A threonine sits where one helix of the target ends and a loop begins, and much of the binding site gathers around it. The target is a phage protein from Veillonella, and the chain shown may be one domain of a longer protein. Every structure and every binding outcome described here is computed by a prediction model, not measured in a laboratory.

Target sequence: MKKIECNYFGQGQYIYFNISRLAQLEQAIGVKAMELITTVPGLTELLHAFSIGLAHEQRQTPNWYANRIDELLEEGVTFDELSTVVLKALIGSGLLGKKAYAMAFPDEAVESDNEEVKN

Starting binder sequence: NSSRSWSRERKIILIRLAKGFAQAEDEDREQVEAFLSGSDEERLDEILEAILNDPEIPEEKKREARENFKKLKRLLREFERRLRRRQ

Predicted starting complex, target first:
């Protein structure tokens, strides 16, 4: 899986999903993680995704993330920007196979470095 | 438009994934089916409509998306037909 840079909730943080975290996410939101790739995720799905995908950075609840997102929205960050970070982490998890991230993000100059770090 | 709030970045990501999966070789069939299992024809149509209605997406990408989504819909119908036969 790939770790995706996520500075919205602390500098130098990374969000990612392994199998255990994907299973936790599916249990929490009641739908398959794959459905989050082909839909516009709702607020609850987004909050659980951050809570689970950043658990190694801080062990915080979906509500804690809701309060942080309120602050980010006032600073001009959009839900679309936040949901894109989660989308990247889901695609980078290997859920769609190893090639999917390179398909989705062909222009990332850091792609090789991220893969080396995870390998 | 009545499309849900699909960001342009997410639309571009989906254009790229649709291209990759529509053009995938047999060895990648499981990944194509994983992508399709998270969708249905209505959802694929909704995504394509959102792409086509975005004035900032280049016409070349819209034309590409039409072809690739058309192929994904054919693959989805075949996948669903196979699942029904296995029941």
């Amino acid at each position: 899986m790939k770790k995706i840079e996520c500075n919205y909730f602390g500098q130098g943080q990374y969000i990612y999903f392994n199998i255990s975290r994907l299973a936790q996410l599916e249990q929490a939101i009641g739908v398959k993680a794959m459905e989050l790739i082909t839909t516009v995720p709702g607020l609850t799905e987004l909050l659980h995704a951050f809570s689970i995908g950043l658990a190694h950075e801080q062990r915080q609840t979906p509500n804690w993330y809701a309060n942080r997102i309120d602050e980010l929205l006032e600073e001009g960050v959009t839900f679309d920007e936040l949901s894109t970070v989660v989308l990247k982490a889901l695609i980078g998890s290997g859920l769609l196979g190893k090639k999917a991230y390179a398909m989705a993000f062909p222009d990332e100059a850091v792609e090789s470095d991220n893969e080396e770090v995870k390998n | 438009n009545s499309s849900r709030s699909w960001s342009r970045e997410r639309k571009i990501i989906l254009i790229r994934l649709a291209k990759g999966f529509a053009q995938a070789e047999d060895e990648d069939r499981e990944q194509v089916e994983a992508f399709l299992s998270g969708s249905d024809e209505e959802r694929l149509d909704e995504i394509l409509e959102a792409i086509l209605n975005d004035p900032e997406i280049p016409e070349e990408k819209k034309r590409e998306a039409r072809e690739n989504f058309k192929k994904l819909k054919r693959l989805l119908r075949e996948f669903e037909r196979r699942l029904r036969r296995r029941q």

That threonine is T38 of the target. Just before it, the helix carries M34, E35, L36 and I37; just after it come T39, V40, P41 and G42. Nearby lie a greasy patch (L87, L96, A100, M103, A104) and one prominent positive charge, K99. The starting binder has 87 residues. Its first loop and helix 1 supply most of the contacts, through W6, R10, I13, R16, L17 and F21. Helix 2 adds Q31, F35 and G38, helix 3 adds R43, and D28, in the loop between helices 1 and 2, pairs with K99.

Each mutant below changes one binder residue in the parent sequence, the best design so far. A mutant predicted to bind better becomes the new parent; otherwise the parent stays as it is.

How is predicted binding affected by W6Y, in the binder's first loop?

Prediction: Positively; binding is plainly better, and Y6 joins the parent sequence. In the parent, W6 lies against T38, T39 and V40 of the target. Y6 stays against T39 and V40, and its side chain hydrogen-bonds to the backbone of T38. R10 of the binder also gains a hydrogen bond to the backbone of I37. A likely reason is that tyrosine's hydroxyl suits a spot where polar backbone is within reach, while its ring still covers the loop.

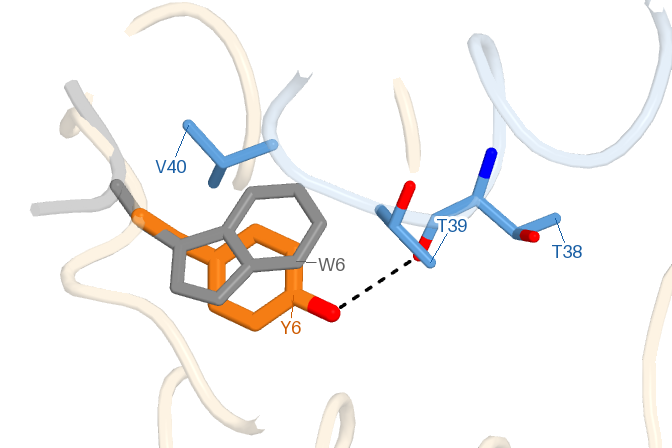
Close-up of W6Y with target residues T38, T39 and V40; the old side chain is gray, the new one orange and the target's residues blue. Dashes in these pictures mark polar contacts in a single prediction; only those that persist from model to model count as bonds in the text.

Is R10Q, on helix 1 of the binder, likely to strengthen binding?

Prediction: Yes, likely, and by a plain margin; Q10 joins Y6 in the parent sequence. R10 hydrogen-bonds to the backbone of L36, I37 and T39 and rests against L87. Q10 gives up the bond at L36 but keeps the other two, along with L87. Meanwhile L14, also on helix 1, comes to rest against I37. Perhaps a shorter, uncharged side chain is enough here: it can still hydrogen-bond, and none of the contacts at this position calls for a positive charge.

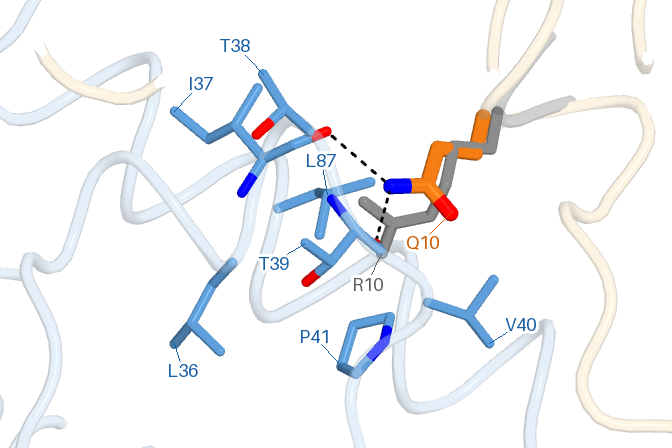
Close-up of R10Q with target residues L36, I37, T38, T39, V40, P41 and L87.

True or false: with G20I, on helix 1, the binder is no longer predicted to bind as well as the parent sequence.

Prediction: True, it binds far less well. Glycine has no side chain, and G20 only just reaches M103 of the target. I20 makes a firm greasy contact with M103, yet the neighbors suffer: L17 loses A100 and A104, and D28 loses its salt bridge with K99. The probable cause is bulk, with the larger side chain disturbing a closely fitted stretch of the interface.

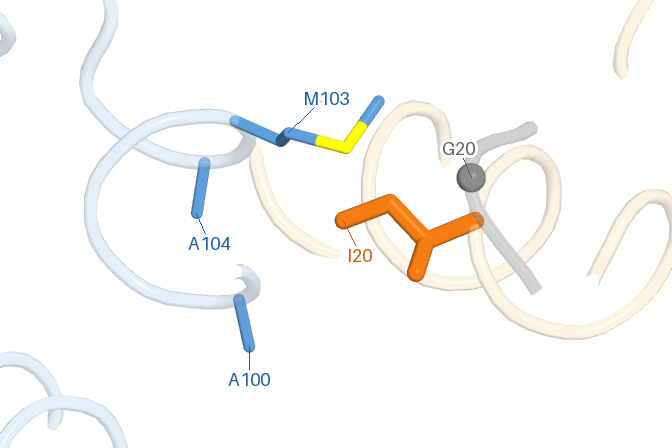
Close-up of G20I with target residues A100, M103 and A104.

Tell me whether the Q10W mutant gains or loses predicted affinity for the target.

Prediction: It loses affinity, by a large margin. Q10 hydrogen-bonds to the backbone of I37 and T39 and touches L87. W10 keeps only the bond to I37, while its big ring spreads over I37, V40, P41, S83 and L87. L14 loses its own contact with I37. So the mutation brings more surface contact but a worse result. It may be that tryptophan is too large here and takes space that L14 needs.

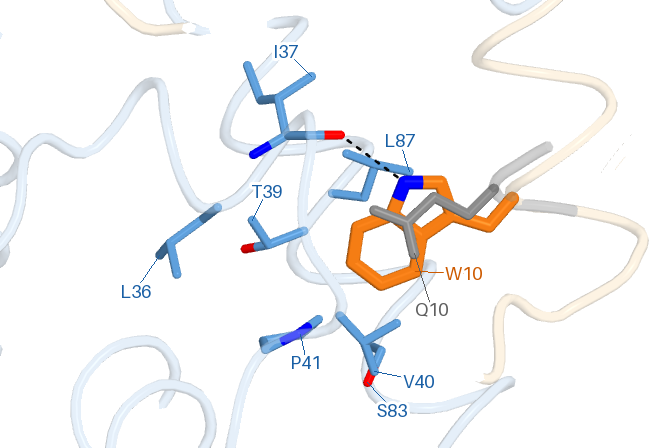
Close-up of Q10W with target residues L36, I37, T39, V40, P41, S83 and L87.

True or false: K11L, on helix 1, strengthens predicted binding to the target.

Prediction: False; binding is essentially unchanged. Neither K11 nor L11 makes a steady contact with the target, and no other contact shifts. The swap is drastic in chemical terms, from a charged side chain to a greasy one, but it happens away from the interface, which probably explains the flat result. The parent keeps K11.

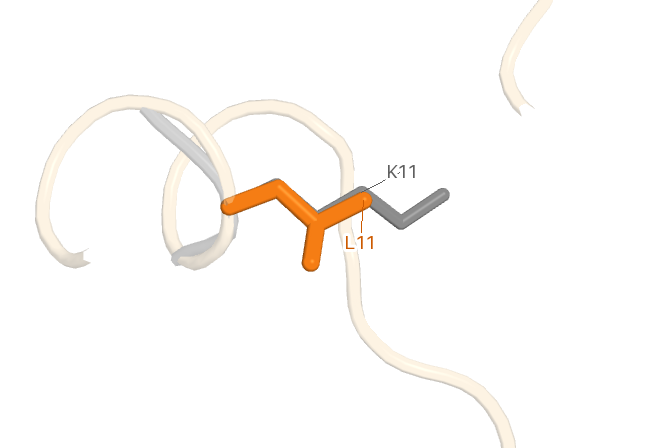
Close-up of K11L, where no target residue is close enough to be drawn.

How is predicted binding affected by F35W, on helix 2 of the binder?

Prediction: Negatively, and the drop is large. F35 sits against T38 and L96 of the target. W35 holds both and adds M34, so locally it seems to do more. Elsewhere, Q10 loses its hydrogen bond to the backbone of I37, and L14 loses its contact with the same residue. One plausible reading is that the larger ring fits only by shifting the binder slightly, at the expense of helix 1.

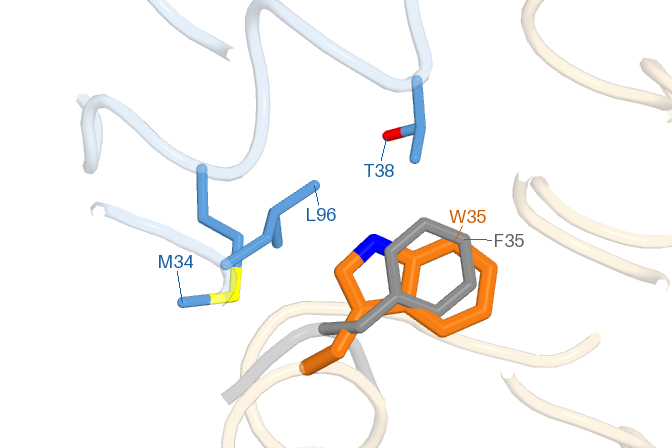
Close-up of F35W with target residues M34, T38 and L96.

Is L14Y, on helix 1, likely to strengthen binding?

Prediction: No, it probably weakens it, by a plain margin. L14 makes a simple greasy contact with I37. Y14 instead hydrogen-bonds to the backbone of I37 and leans on T38. Q10 swings to new partners, touching V40 and hydrogen-bonding to S83 and T84, but loses its bond to the backbone of I37. Y6 loses both its hydrogen bond to T38 and its contact with T39. The larger, more polar side chain seems to disrupt neighbors that were already well placed.

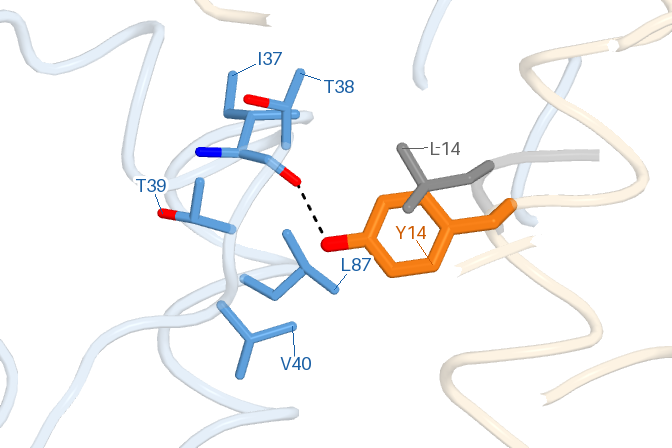
Close-up of L14Y with target residues I37, T38, T39, V40 and L87.

True or false: with E27D, in the loop after helix 1, the binder is no longer predicted to bind as well as the parent sequence.

Prediction: False; it binds about as well. E27 forms a salt bridge with K99 of the target. D27 is one carbon shorter and makes no steady contact, so the bridge is gone from the model. The negative charge, however, remains in the neighborhood of a positive lysine, and that may be enough to hold binding level. The parent keeps E27.

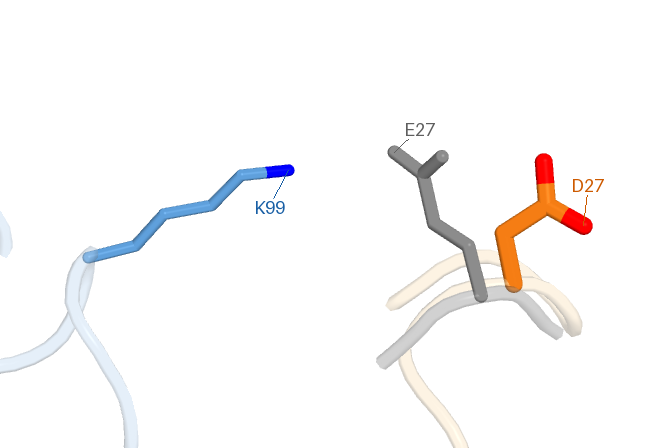
Close-up of E27D with target residue K99.

Tell me whether the F21H mutant, changed on helix 1, gains or loses predicted affinity for the target.

Prediction: It loses affinity, plainly. F21 rests against L96, whereas H21 turns up against M103. Q31 on helix 2 gains hydrogen bonds to the backbone of L96, K98 and K99, but three contacts vanish: Y6 with V40, S7 with D80, and L14 with I37. Histidine is more polar than phenylalanine, so it is probably a poorer partner for greasy L96, and the new hydrogen bonds don't make up the difference.

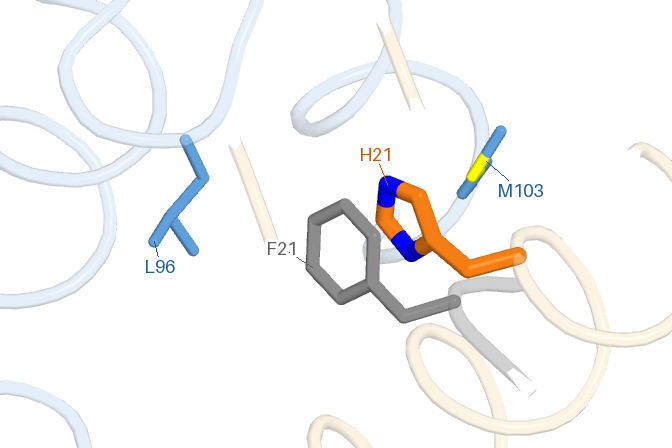
Close-up of F21H with target residues L96 and M103.

True or false: R4V, in the first loop, strengthens predicted binding to the target.

Prediction: False; binding gets weaker, by a plain margin. R4 lies against V40 of the target, and so does V4. No other contact changes, so the contacts don't explain the loss. On paper, a greasy valine beside a greasy valine looks reasonable, which makes this a useful caution: matching like with like doesn't guarantee a better prediction.

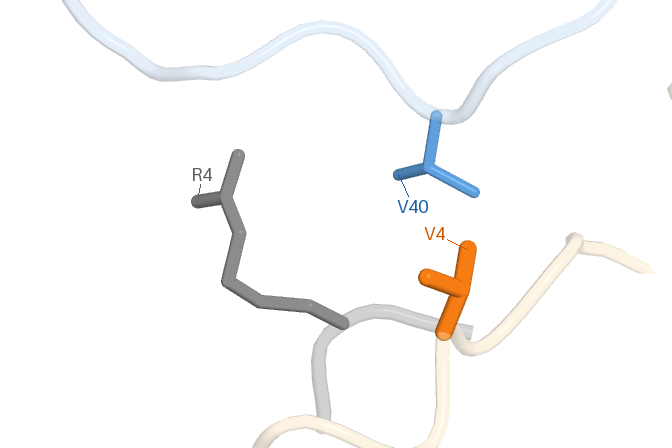
Close-up of R4V, with the old binder laid onto the new pose and target residue V40 drawn.

How is predicted binding affected by I47Q, on helix 3?

Prediction: Negatively, with a large loss. I47 presses its greasy side chain against T38. Q47 swaps that for a hydrogen bond to T38's backbone. At the same time Q10 loses L87 and L14 loses I37, both on helix 1. The position probably favors a greasy side chain, and one new hydrogen bond doesn't compensate for removing it.

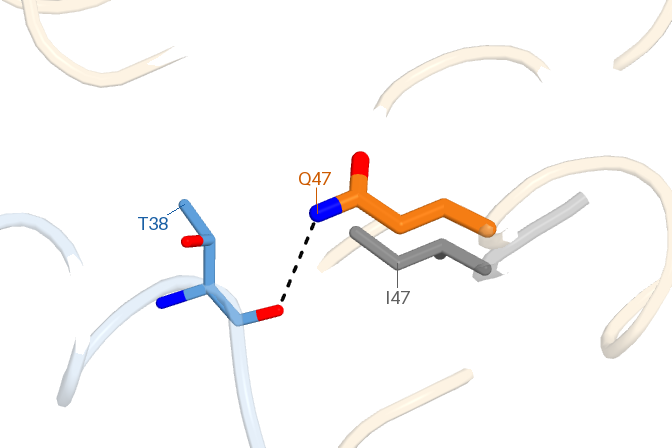
Close-up of I47Q with target residue T38.

Is Q10F, on helix 1, likely to strengthen binding?

Prediction: No, it probably weakens it, by a plain margin. Q10's hydrogen bonds to the backbone of I37 and T39 disappear, as does its contact with L87. F10 lies against T38 and T39 instead. Y6 loses its hydrogen bond to T38 and its contact with T39, and L14 loses I37. Phenylalanine's side chain can't form the ordinary hydrogen bonds that glutamine makes here, and that is a likely part of the cost.

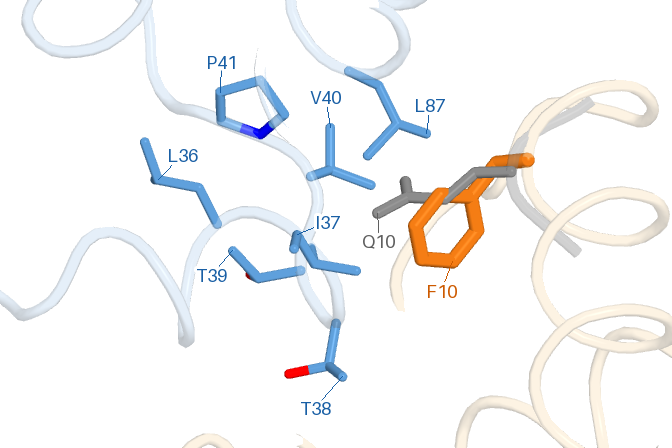
Close-up of Q10F with target residues L36, I37, T38, T39, V40, P41 and L87.

True or false: with R16V, on helix 1, the binder is no longer predicted to bind as well as the parent sequence.

Prediction: True, it binds far less well. R16 hydrogen-bonds to the backbone of A104 and lies along A104 and P106. V16 touches only A104, and L17 next door loses A100. Valine is short and nonpolar, so it can neither replace the hydrogen bond nor reach as far, which probably accounts for much of the loss.

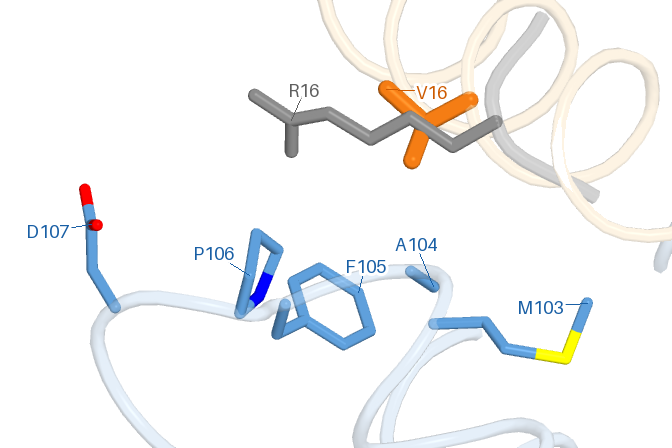
Close-up of R16V with target residues M103, A104, F105, P106 and D107.

Tell me whether the E27L mutant, changed in the loop after helix 1, gains or loses predicted affinity for the target.

Prediction: It loses affinity, plainly. E27's salt bridge with K99 goes, and L27 merely brushes the lysine. Compare E27D, which also loses the bridge yet holds level. Aspartate keeps the negative charge and leucine doesn't, so the charge itself may be what matters near K99.

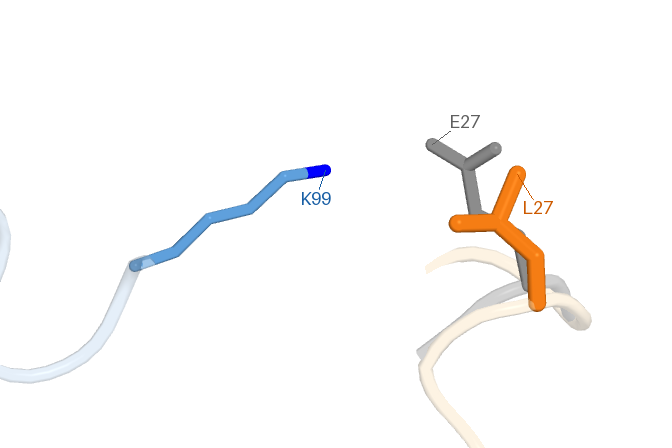
Close-up of E27L with target residue K99.

True or false: S5A, in the first loop, strengthens predicted binding to the target.

Prediction: False; binding is essentially unchanged. S5 is only loosely in touch with V40, and A5 is the same. The mutation removes a small hydroxyl that has no recorded partner on the target, so there is probably little to lose. S5 stays in the parent.

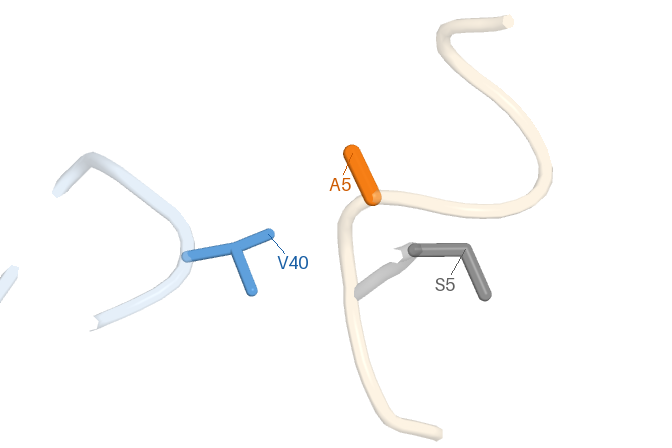
Close-up of S5A with target residue V40.

How is predicted binding affected by R43P, on helix 3?

Prediction: Negatively, and heavily. R43 lies against T38 and T39; P43 keeps only T39. Q10, on helix 1, loses its hydrogen bonds to the backbone of both I37 and T39. Proline generally fits poorly inside a helix, so the damage may come from a disturbed helix 3 as much as from the lost arginine. This mutant can't separate the two.

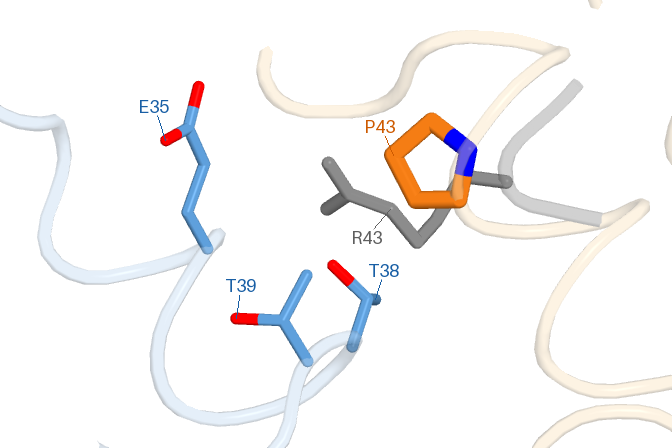
Close-up of R43P with target residues E35, T38 and T39.

Is L14Q, on helix 1, likely to strengthen binding?

Prediction: No, it probably weakens it, by a large margin. L14 rests against I37. For Q14 the model doesn't settle on a trustworthy placement, so there are no new contacts to compare. The likely reason is polarity: glutamine is a poor substitute for leucine beside a greasy isoleucine. L14Y, which also brings in a polar group, falls short too.

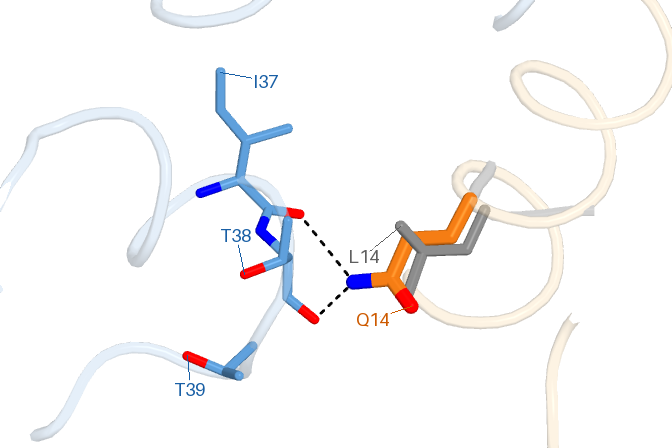
Close-up of L14Q with target residues I37, T38 and T39.

True or false: with G38Q, on helix 2, the binder is no longer predicted to bind as well as the parent sequence.

Prediction: True, it binds less well, by a plain margin. G38 passes close to M34, E35 and T38 without firm contact. Q38 settles against K32 and M34, and R43 gains a salt bridge with E35. These look like gains, and no loss is recorded to offset them, so the contacts leave the result unexplained. Added bulk where the backbone runs close to the target is one possible cause.

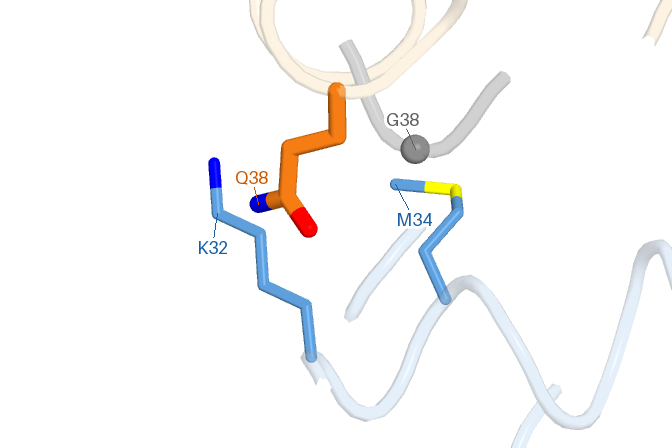
Close-up of G38Q with target residues K32 and M34.

The best design overall is therefore the parent carrying W6Y and R10Q, and it is predicted to bind far better than the starting binder.

Final binder sequence: NSSRSYSREQKIILIRLAKGFAQAEDEDREQVEAFLSGSDEERLDEILEAILNDPEIPEEKKREARENFKKLKRLLREFERRLRRRQ

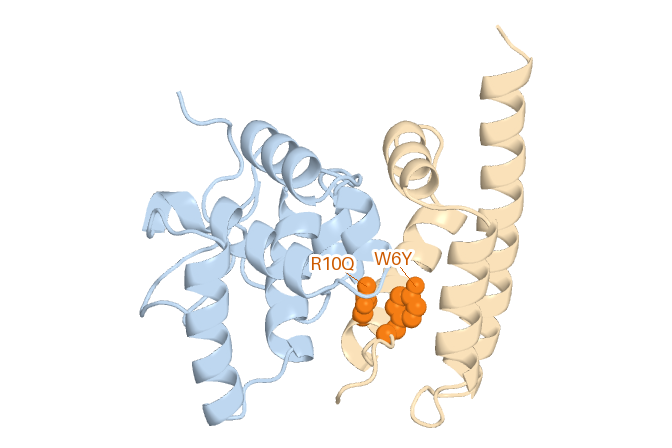
The whole final complex, with the target pale blue, the binder pale orange and the side chains that differ from the start shown as orange spheres.

What does this target want from a binder? Around T38 and the loop after it, the predictions favor side chains that cover the surface and also hydrogen-bond to exposed backbone. At position 6, tyrosine does this better than tryptophan. At position 10, glutamine beats arginine, tryptophan and phenylalanine, so an uncharged side chain that can hydrogen-bond looks better than a large ring.

Against the greasy parts of the site, the predictions favor greasy side chains of the right size. Leucine at 14 meets I37, and both tyrosine and glutamine do worse. Phenylalanine at 21 is preferred to histidine, phenylalanine at 35 to the larger tryptophan, and isoleucine at 47 to glutamine. L17, against L96, A100 and A104, appears to belong to the same set, though it is never mutated here.

Charge matters in particular places. An acidic residue at 27 suits K99, with glutamate and aspartate about equal and leucine worse. Arginine at 16 is strongly preferred to valine beside A104 and P106. Arginine at 4 is preferred to valine, for reasons the contacts don't show.

Some things are best avoided: bulk at glycines 20 and 38, and proline at 43. Positions 5 and 11 tolerate the single change tried at each, so they offer freedom but little predicted gain. Above all, a new contact is not a gain in itself. Several mutants here add contacts and are still predicted to bind worse, often while neighboring residues lose theirs.